User: The target is a bacterial glutaredoxin domain-containing protein.

Target sequence: MHMTGYKKIAVVTRLEIGCRISETDGLEIGMADIPIVYTLTVCPACDLLRETWRREGVDYEERRVDQSQDTLDEALDYGDSVPIILYPDGKVEIGFQGKTG

Starting minibinder: SPSSSASAKELEMIAEELEEFYLAIMEEQKKAYFKLLEIVEEAAAASGGLSAKEVEKTENKISRVHGKLQIKITKLYLKTRNRIIEILANQ

Predicted structure:
């Protein structure tokens, strides 16, 4: 039996969410989640993601696992190498373009 | 310093933490090295050479070994740093 109601509480860190919704809905504030990416500061695969998404204008929240034990522990629930991408729809991707580290 | 005896004990504790860190790092690096050798040996055994797709898969295998090693070293580093800070904070 599939769990149909799982909810991933995306961390809404900033208000730029409204810019992601260009549908002039008037009173709707436009709530959009962006990907969360666990990275290392020195990480060629993470650099590829950073550069690619910067060029494509993709917003994301970066969490550097080498700067906080809590952040590392969070990431380890998902995988044992970075980058780890948590998409707003709940998908988890380990690596970027087939690379990690 | 307030107490040379306490300072000497703290320095000995820190030295032990650093040695443990170094040895643990060396062990993880050795494990990764042998995994990389296995990947290279498998690739070298492919008769007729590797197709472009097979090269890409081999590169990804190597990258995964590297990525896992980076995380293990980071885990060891943070643990060691926190233990040293705790020792120094108890002066």
């Amino acid at each position: 039996m599939h769990m149909t109601g799982y909810k991933k509480i995306a961390v809404v860190t900033r208000l730029e969410i409204g810019c992601r919704i260009s549908e002039t809905d008037g009173l709707e504030i436009g709530m959009a989640d962006i990907p969360i990416v666990y990275t290392l500061t020195v990480c060629p695969a993470c650099d590829l993601l950073r550069e690619t998404w910067r060029r494509e204008g993709v917003d994301y929240e970066e969490r550097r696992v080498d700067q906080s034990q809590d952040t590392l522990d969070e990431a380890l629930d998902y995988g044992d190498s970075v980058p780890i991408i948590l998409y707003p729809d709940g998908k988890v991707e380990i690596g970027f373009q087939g690379k990690t580290g | 310093s307030p107490s040379s005896s306490a300072s000497a004990k703290e320095l000995e504790m820190i030295a032990e933490e650093l040695e443990e860190f170094y040895l643990a790092i060396m062990e993880e690096q050795k494990k990764a090295y042998f995994k990389l050798l296995e990947i290279v040996e498998e690739a070298a055994a492919a008769s007729g050479g590797l197709s472009a797709k097979e090269v890409e898969k081999t590169e990804n295998k190597i990258s995964r070994v590297h990525g896992k090693l980076q995380i293990k070293i980071t885990k060891l580093y943070l643990k060691t740093r926190n233990r040293i800070i705790e020792i120094l904070a108890n002066q």

Reply: All structures and binding outcomes here are computed predictions, and none is measured in an experiment.

User: Binder Gln70, on helix 2, touches target Leu40 and Gly101 and hydrogen-bonds to the Val42 backbone. Is Gln70Asn a good or bad idea?

Reply: Neither, really. Predicted binding holds steady, so the starting design remains the parent. The shorter Asn70 only grazes those residues, and binder Ile71 loses target Leu72, losses that seem tolerable here.

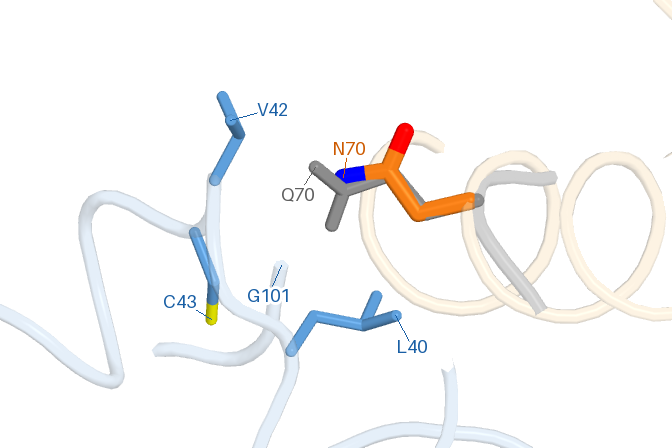
Gln70Asn, with the old side chain gray, the new one orange, and target Leu40, Val42, Cys43 and Gly101 blue. Throughout, dashed lines are the polar contacts of just the one model drawn; the discussion ignores those that don't recur across predictions.

User: I only have budget for predicted improvements. Arg64, on binder helix 2, just brushes target Thr100. Does Arg64Glu qualify?

Reply: It doesn't; predicted binding goes down. Glu64 still brushes Thr100, but binder Ser63 stops resting against target Lys99. The charge reversal may unsettle this edge of the interface.

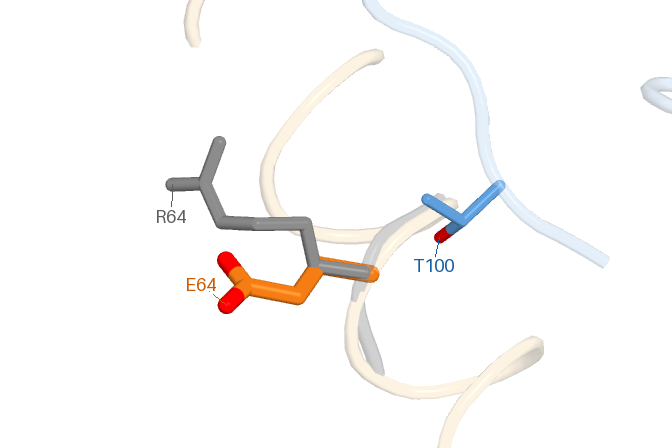
Arg64Glu beside target Thr100.

User: Could combining the mutations at those two contacts, Arg64Glu/Gln70Asn, boost predicted binding?

Reply: No, it is expected to reduce binding sharply, and no reliable pose emerges. Perhaps shortening Gln70 is tolerable only while the rest of the interface is intact.

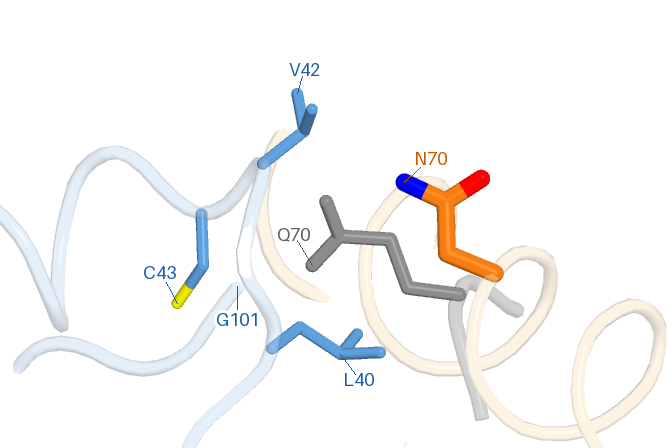
Gln70Asn from the double mutant, with target Leu40, Val42, Cys43 and Gly101.

User: His66, on binder helix 2, lies against target Gly101. His66Asn: good idea or bad?

Reply: Neither; modelled binding is about the same, and the parent stays. Asn66 only skims target Thr100 and Gly101, and binder Gln70 loses its hydrogen bond to target Val42. The histidine ring seems to add little here.

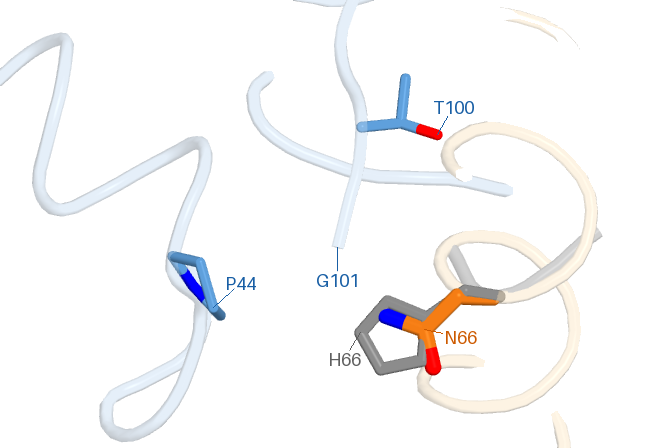
His66Asn near target Pro44, Thr100 and Gly101.

User: Lys79, further along binder helix 2, grazes target Gln69. Does Lys79Arg make my budget?

Reply: It doesn't; predicted binding is flat, so the parent is unchanged. Arg79 keeps the positive charge and finds no lasting target contact, which may be why little changes.

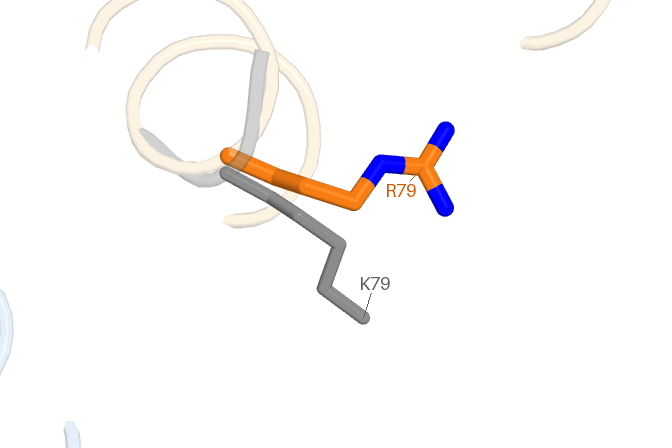
Lys79Arg, with no target residue close enough to draw.

User: Lys68, on binder helix 2, sits against target Asp80 and forms a salt bridge with it. Could Lys68Ser help?

Reply: No, it is predicted to reduce binding. Ser68 hardly reaches target Asp80 and Ser81. A short, neutral side chain probably cannot replace lysine's reach and charge beside this acidic loop residue.

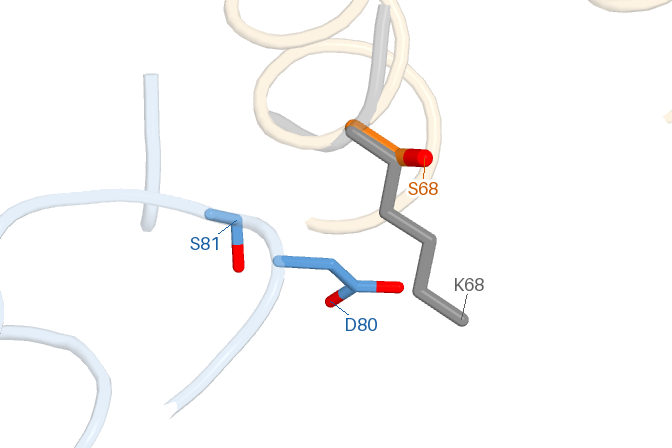
Lys68Ser with target Asp80 and Ser81, the old binder laid onto the new pose.

User: On binder helix 2, Leu78 packs against target Gln69 and Leu72, while Asn82 brushes Gln69. Is Leu78Phe/Asn82Asp a good or bad idea?

Reply: Good idea: predicted affinity rises, and this becomes the parent. Phe78 keeps both contacts and adds target Ser68, while Asp82 hydrogen-bonds to target Gln69. Binder Glu56 gains a salt bridge to target Lys99, though binder Asn60 and Ser63 lose some contacts with that terminal loop. The larger ring may cover the target helix better, and the carboxylate may suit the glutamine's amide, but neither mutation can take the credit alone.

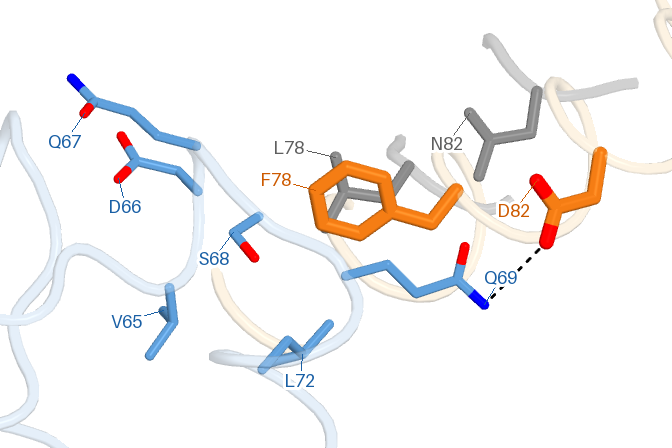
Leu78Phe/Asn82Asp with target Val65 through Gln69 and Leu72.

User: In this parent, binder Lys68 touches target Asp80, and binder Gln70 touches target Leu40 and bonds to the Val42 backbone. Does Lys68Asn/Gln70Phe qualify?

Reply: It doesn't; computed binding goes down. Asn68 hydrogen-bonds to target Ser81 in place of the Asp80 contact. Phe70 still meets Leu40, but its ring cannot make the backbone hydrogen bond. Either loss could contribute.

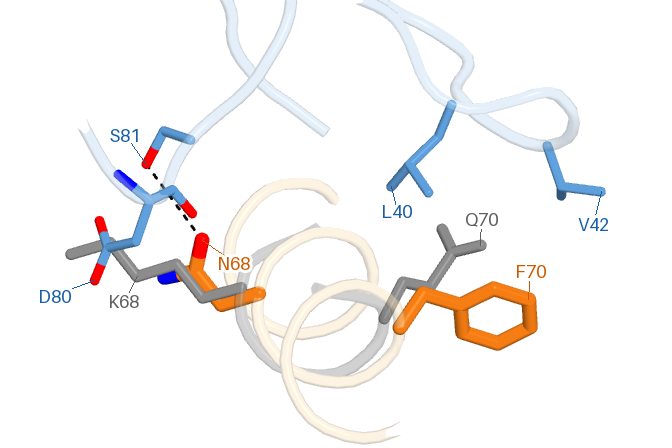
Lys68Asn/Gln70Phe with target Leu40, Val42, Asp80 and Ser81.

User: Binder Phe78 covers target Ser68, Gln69 and Leu72. Could Phe78Ser boost predicted binding?

Reply: No, predicted binding falls steeply, and the binder cannot be placed with confidence. Serine is probably too small and polar to cover the patch around Leu72.

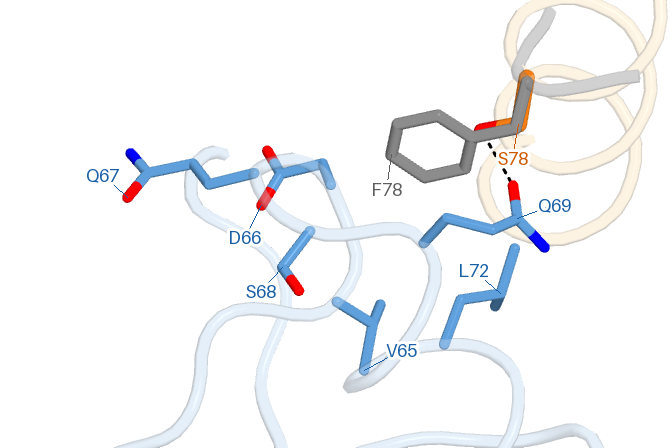
Phe78Ser with target Val65 through Gln69 and Leu72.

User: And Phe78Asn, at that same patch: good idea or bad?

Reply: Bad idea; modelled binding drops a long way, again without a dependable pose. Asparagine is larger than serine but still polar, which suggests that this site needs hydrophobic bulk, as leucine and phenylalanine provide.

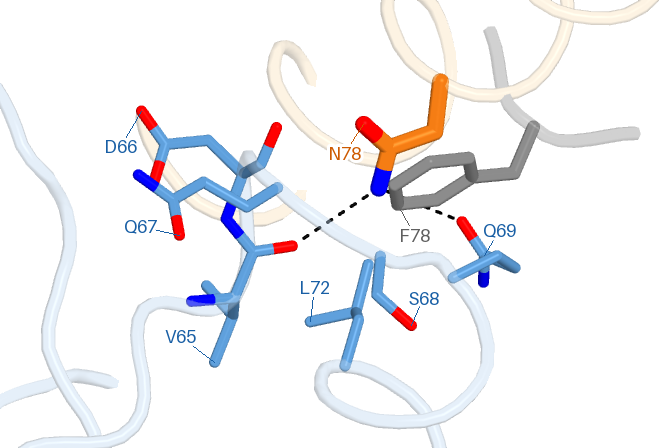
Phe78Asn with target Val65 through Gln69 and Leu72.

User: Gly67, on binder helix 2, skims target Leu40 and Gly101, and binder Phe78 still covers its patch. Is Gly67Tyr/Phe78Asn worth my budget?

Reply: It isn't; predicted binding is far weaker, with no trustworthy pose. Phe78Asn does that alone, so all this shows about Tyr67 is that it offers no rescue.

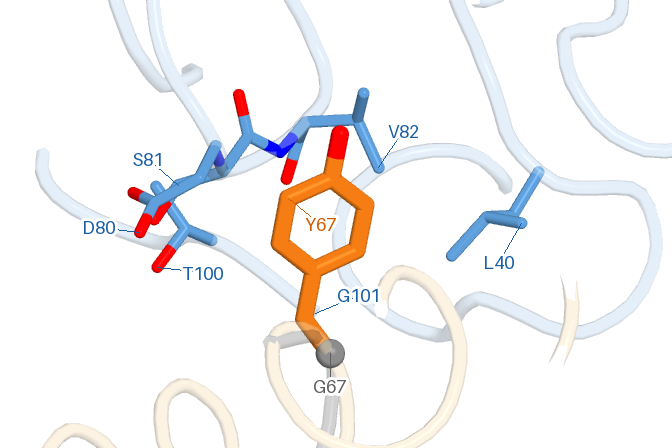
Gly67Tyr, with the variant laid onto the earlier design's pose, near target Leu40, Asp80 through Val82, Thr100 and Gly101.

User: On binder helix 2, Asn60 hydrogen-bonds to target Lys99 and Lys68 rests on target Asp80. Could Asn60Ser/Lys68Gln help?

Reply: No, a large drop in binding is predicted. Ser60 bonds to the target Gly98 backbone, and Gln68 bonds to target Asp80 and Ser81. Other contacts form at target Thr100 and Gly101, but binder Glu56 loses its salt bridge and binder Ile71 leaves target Leu40. Extra hydrogen bonds may not repay lost charge and hydrophobic packing.

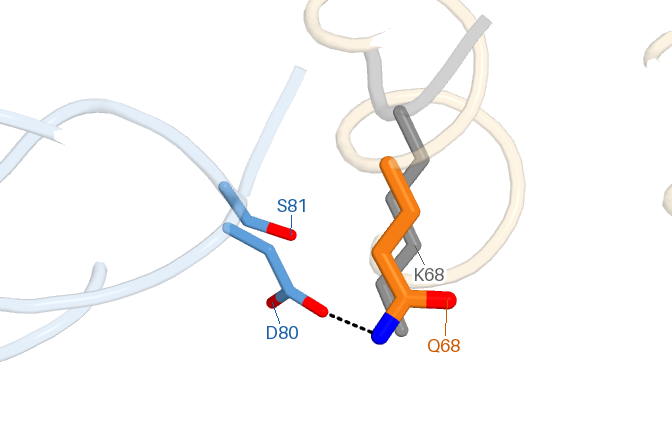
Lys68Gln beside target Asp80 and Ser81.

User: Binder Gly67 grazes target Leu40 and Gly101, and its neighbor Lys68 touches target Asp80. Gly67Ser/Lys68Asn: good idea or bad?

Reply: Bad idea; predicted affinity drops sharply. Ser67 hydrogen-bonds to the target Val82 backbone and Asn68 to target Asp80, yet binder Ile71 again loses target Leu40. Polar groups must shed water to pair up, so the new bonds may gain too little to offset that loss and the missing charge.

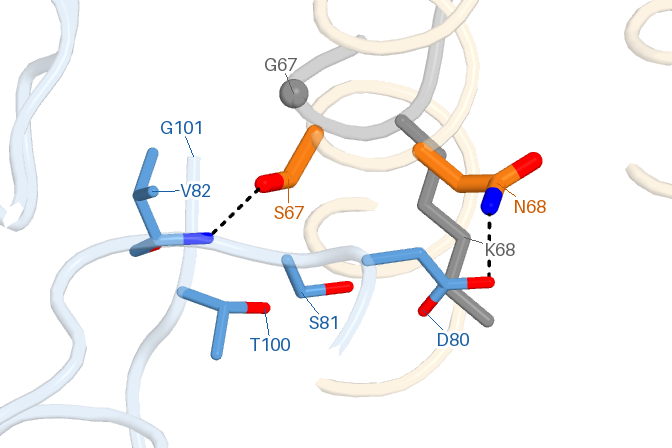
Gly67Ser/Lys68Asn with target Asp80 through Val82, Thr100 and Gly101.

User: On binder helix 2, Thr74 touches target Asp66 and Leu72, and Phe78 covers target Ser68, Gln69 and Leu72. Does Thr74Val/Phe78Gln qualify?

Reply: It doesn't; computed binding goes far down, and the pose is uncertain. That fits the other polar replacements of Phe78, though the effect of removing the Thr74 hydroxyl cannot be separated out.

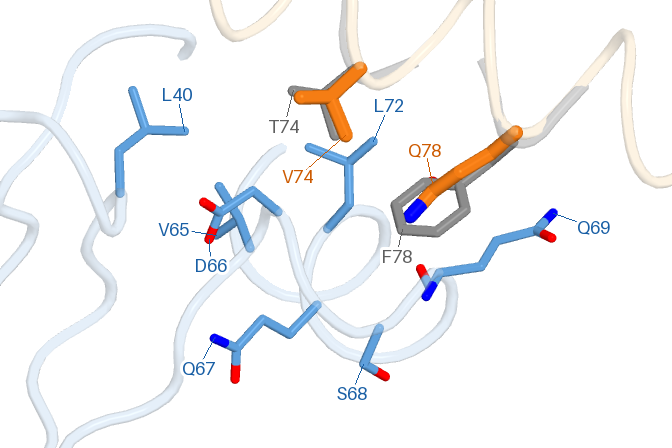
Thr74Val/Phe78Gln with target Leu40, Val65 through Gln69 and Leu72.

User: Binder Lys79 has no lasting target contact in the current parent. Could Lys79Arg boost predicted binding here?

Reply: Yes, it is predicted to boost binding greatly, and this becomes the parent. Arg79 has no stable target contact either, but the pose shifts. On binder helix 1, Tyr22 now packs against and hydrogen-bonds to target Asp66, and Leu23 meets target Thr41. Binder Glu56, Ile71 and Lys75 lose target Lys99, Leu40 and Leu72, respectively.

The helix 1 contacts plausibly supply the gain, though the contacts don't explain how arginine brings about the shift. The same mutation is neutral in the starting design, so its effect appears to depend on Leu78Phe/Asn82Asp.

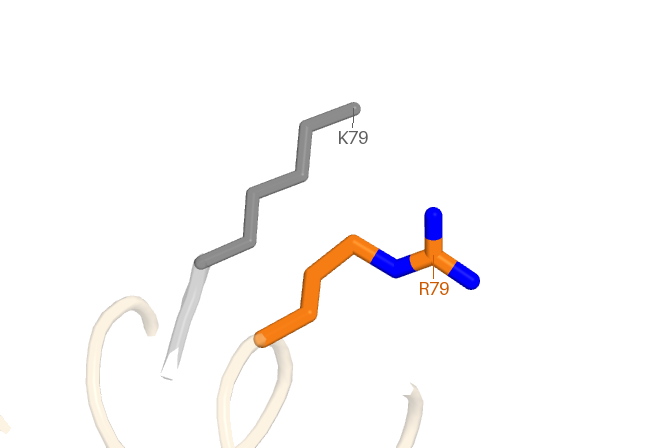
Lys79Arg, with no target residue near enough to show.

User: Binder Gln70 now touches target Leu40 and Gly101 and bonds to the Val42 backbone, while binder Thr74 touches target Leu40 and Asp66. Gln70Ile/Thr74His: good idea or bad?

Reply: Bad idea; modelled binding plunges, leaving no reliable pose. Isoleucine's side chain cannot hydrogen-bond, and histidine may crowd the space that threonine fits. Either or both could be responsible.

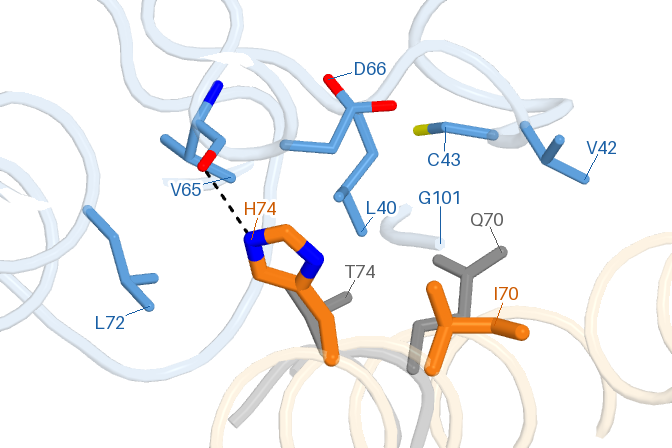
Gln70Ile/Thr74His with target residues including Leu40, Val42, Asp66 and Gly101.

User: On binder helix 1, Tyr22 packs against and bonds to target Asp66, and Phe34 lies on target Pro44. Does Tyr22Trp/Phe34Ile make the budget?

Reply: It doesn't; predicted binding falls heavily. Neither new residue keeps a target contact. The pose shifts, with binder Leu23 leaving target Thr41 and binder Met26 and Glu27 leaving target Val42, while some earlier helix 2 contacts return. One or both original rings probably help hold helix 1 on the target.

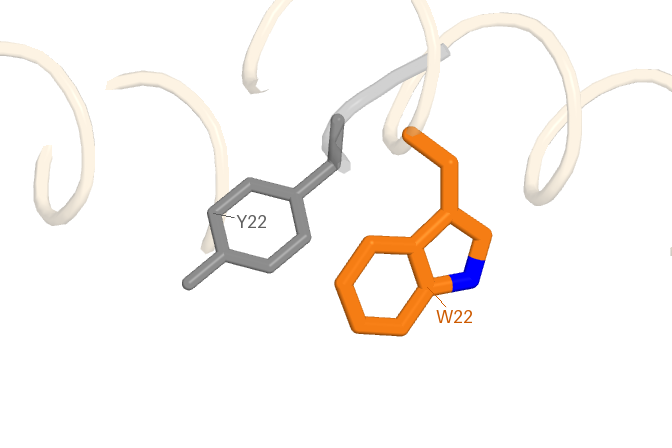
Tyr22Trp, the old binder laid onto the new pose, with no target residue close enough to draw.

User: Could Tyr22Met alone, changing just that partner of target Asp66, boost predicted binding?

Reply: No, binding is expected to be much weaker. Met22 finds no steady partner, and the pose shifts, costing binder Leu23, Met26 and Glu27 the same contacts. Binder Glu56 and Asn60 gain contacts with target Lys99, and binder Ile71 with target Leu40, without making up the loss. Both methionine and tryptophan lack tyrosine's hydroxyl and shape, suggesting that its fit to Asp66 anchors helix 1.

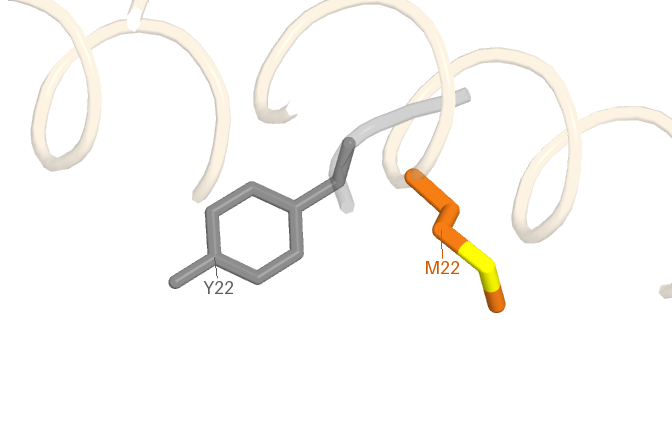
Tyr22Met, the old binder laid onto the new pose, with no target residue in drawing range.

User: Lys30, on binder helix 1, lies across target Val42 and Pro44, and binder His66 touches target Gly101. Lys30Leu/His66Met: good idea or bad?

Reply: Bad idea; predicted affinity drops steeply. Neither replacement stays in touch with the target, and in the shifted pose binder Tyr22 and Leu23 disengage while helix 2 gains contacts with target Lys99 and Leu40. Leucine may lack the reach of lysine's long aliphatic chain, but His66Met could share the blame.

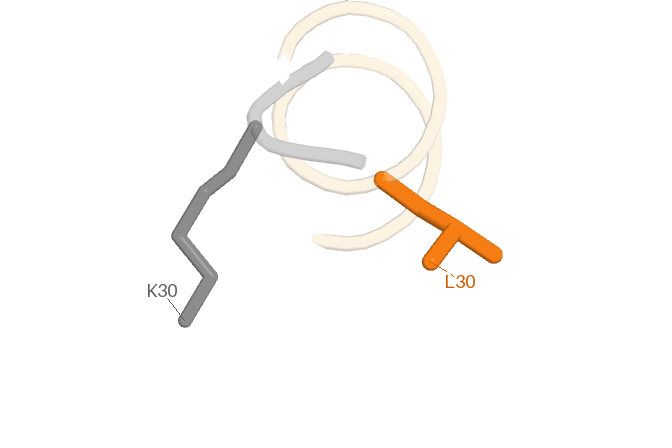
Lys30Leu, the old binder laid onto the new pose, with no target residue near enough to show.

User: Which design comes out best overall?

Reply: The one carrying Leu78Phe/Lys79Arg/Asn82Asp. It is predicted to bind far better than the start, with a confidently modelled interface.

Final sequence: SPSSSASAKELEMIAEELEEFYLAIMEEQKKAYFKLLEIVEEAAAASGGLSAKEVEKTENKISRVHGKLQIKITKLYFRTRDRIIEILANQ

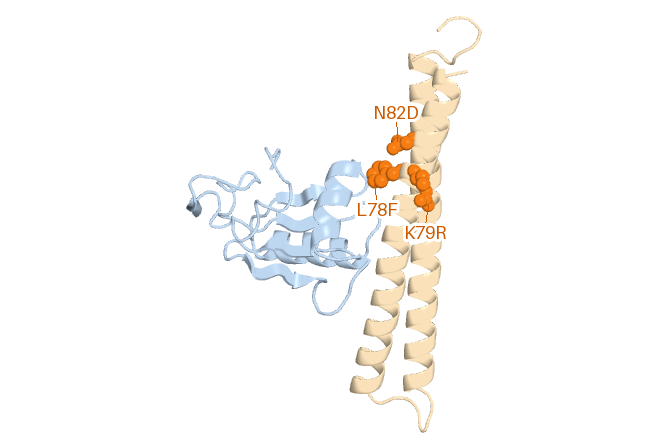
The whole final complex, with the target pale blue, the binder pale orange and side chains that differ from the start as orange spheres.

User: So what does this target want from a binder?

Reply: The predictions favor two helices on the target. On binder helix 2, they favor a large hydrophobic residue at 78, where phenylalanine covers target Val65, Asp66, Ser68, Gln69 and Leu72, and a long, positive Lys68 facing target Asp80. Between them, the best design keeps Gln70's amide on the target Val42 backbone, hydrophobic Ile71 on target Leu72 and compact Thr74 on target Leu40. The binder's small polar Asn60 and Ser63 hold the target's terminal loop.

On binder helix 1, they favor Tyr22 against target Asp66, with Leu23, Met26, Glu27, Lys30, Tyr33 and Phe34 laying long or aromatic side chains along the target from Leu40 to Pro44. Binder Arg79 and Asp82 are worth keeping with Phe78, although neither holds the target directly in the final pose.

The predictions disfavor small or polar residues at binder position 78, replacing Tyr22, removing the Lys68 charge and reversing that of Arg64. They also caution against trading packing for extra hydrogen bonds, and against assuming that a mutation neutral in one parent stays neutral in another.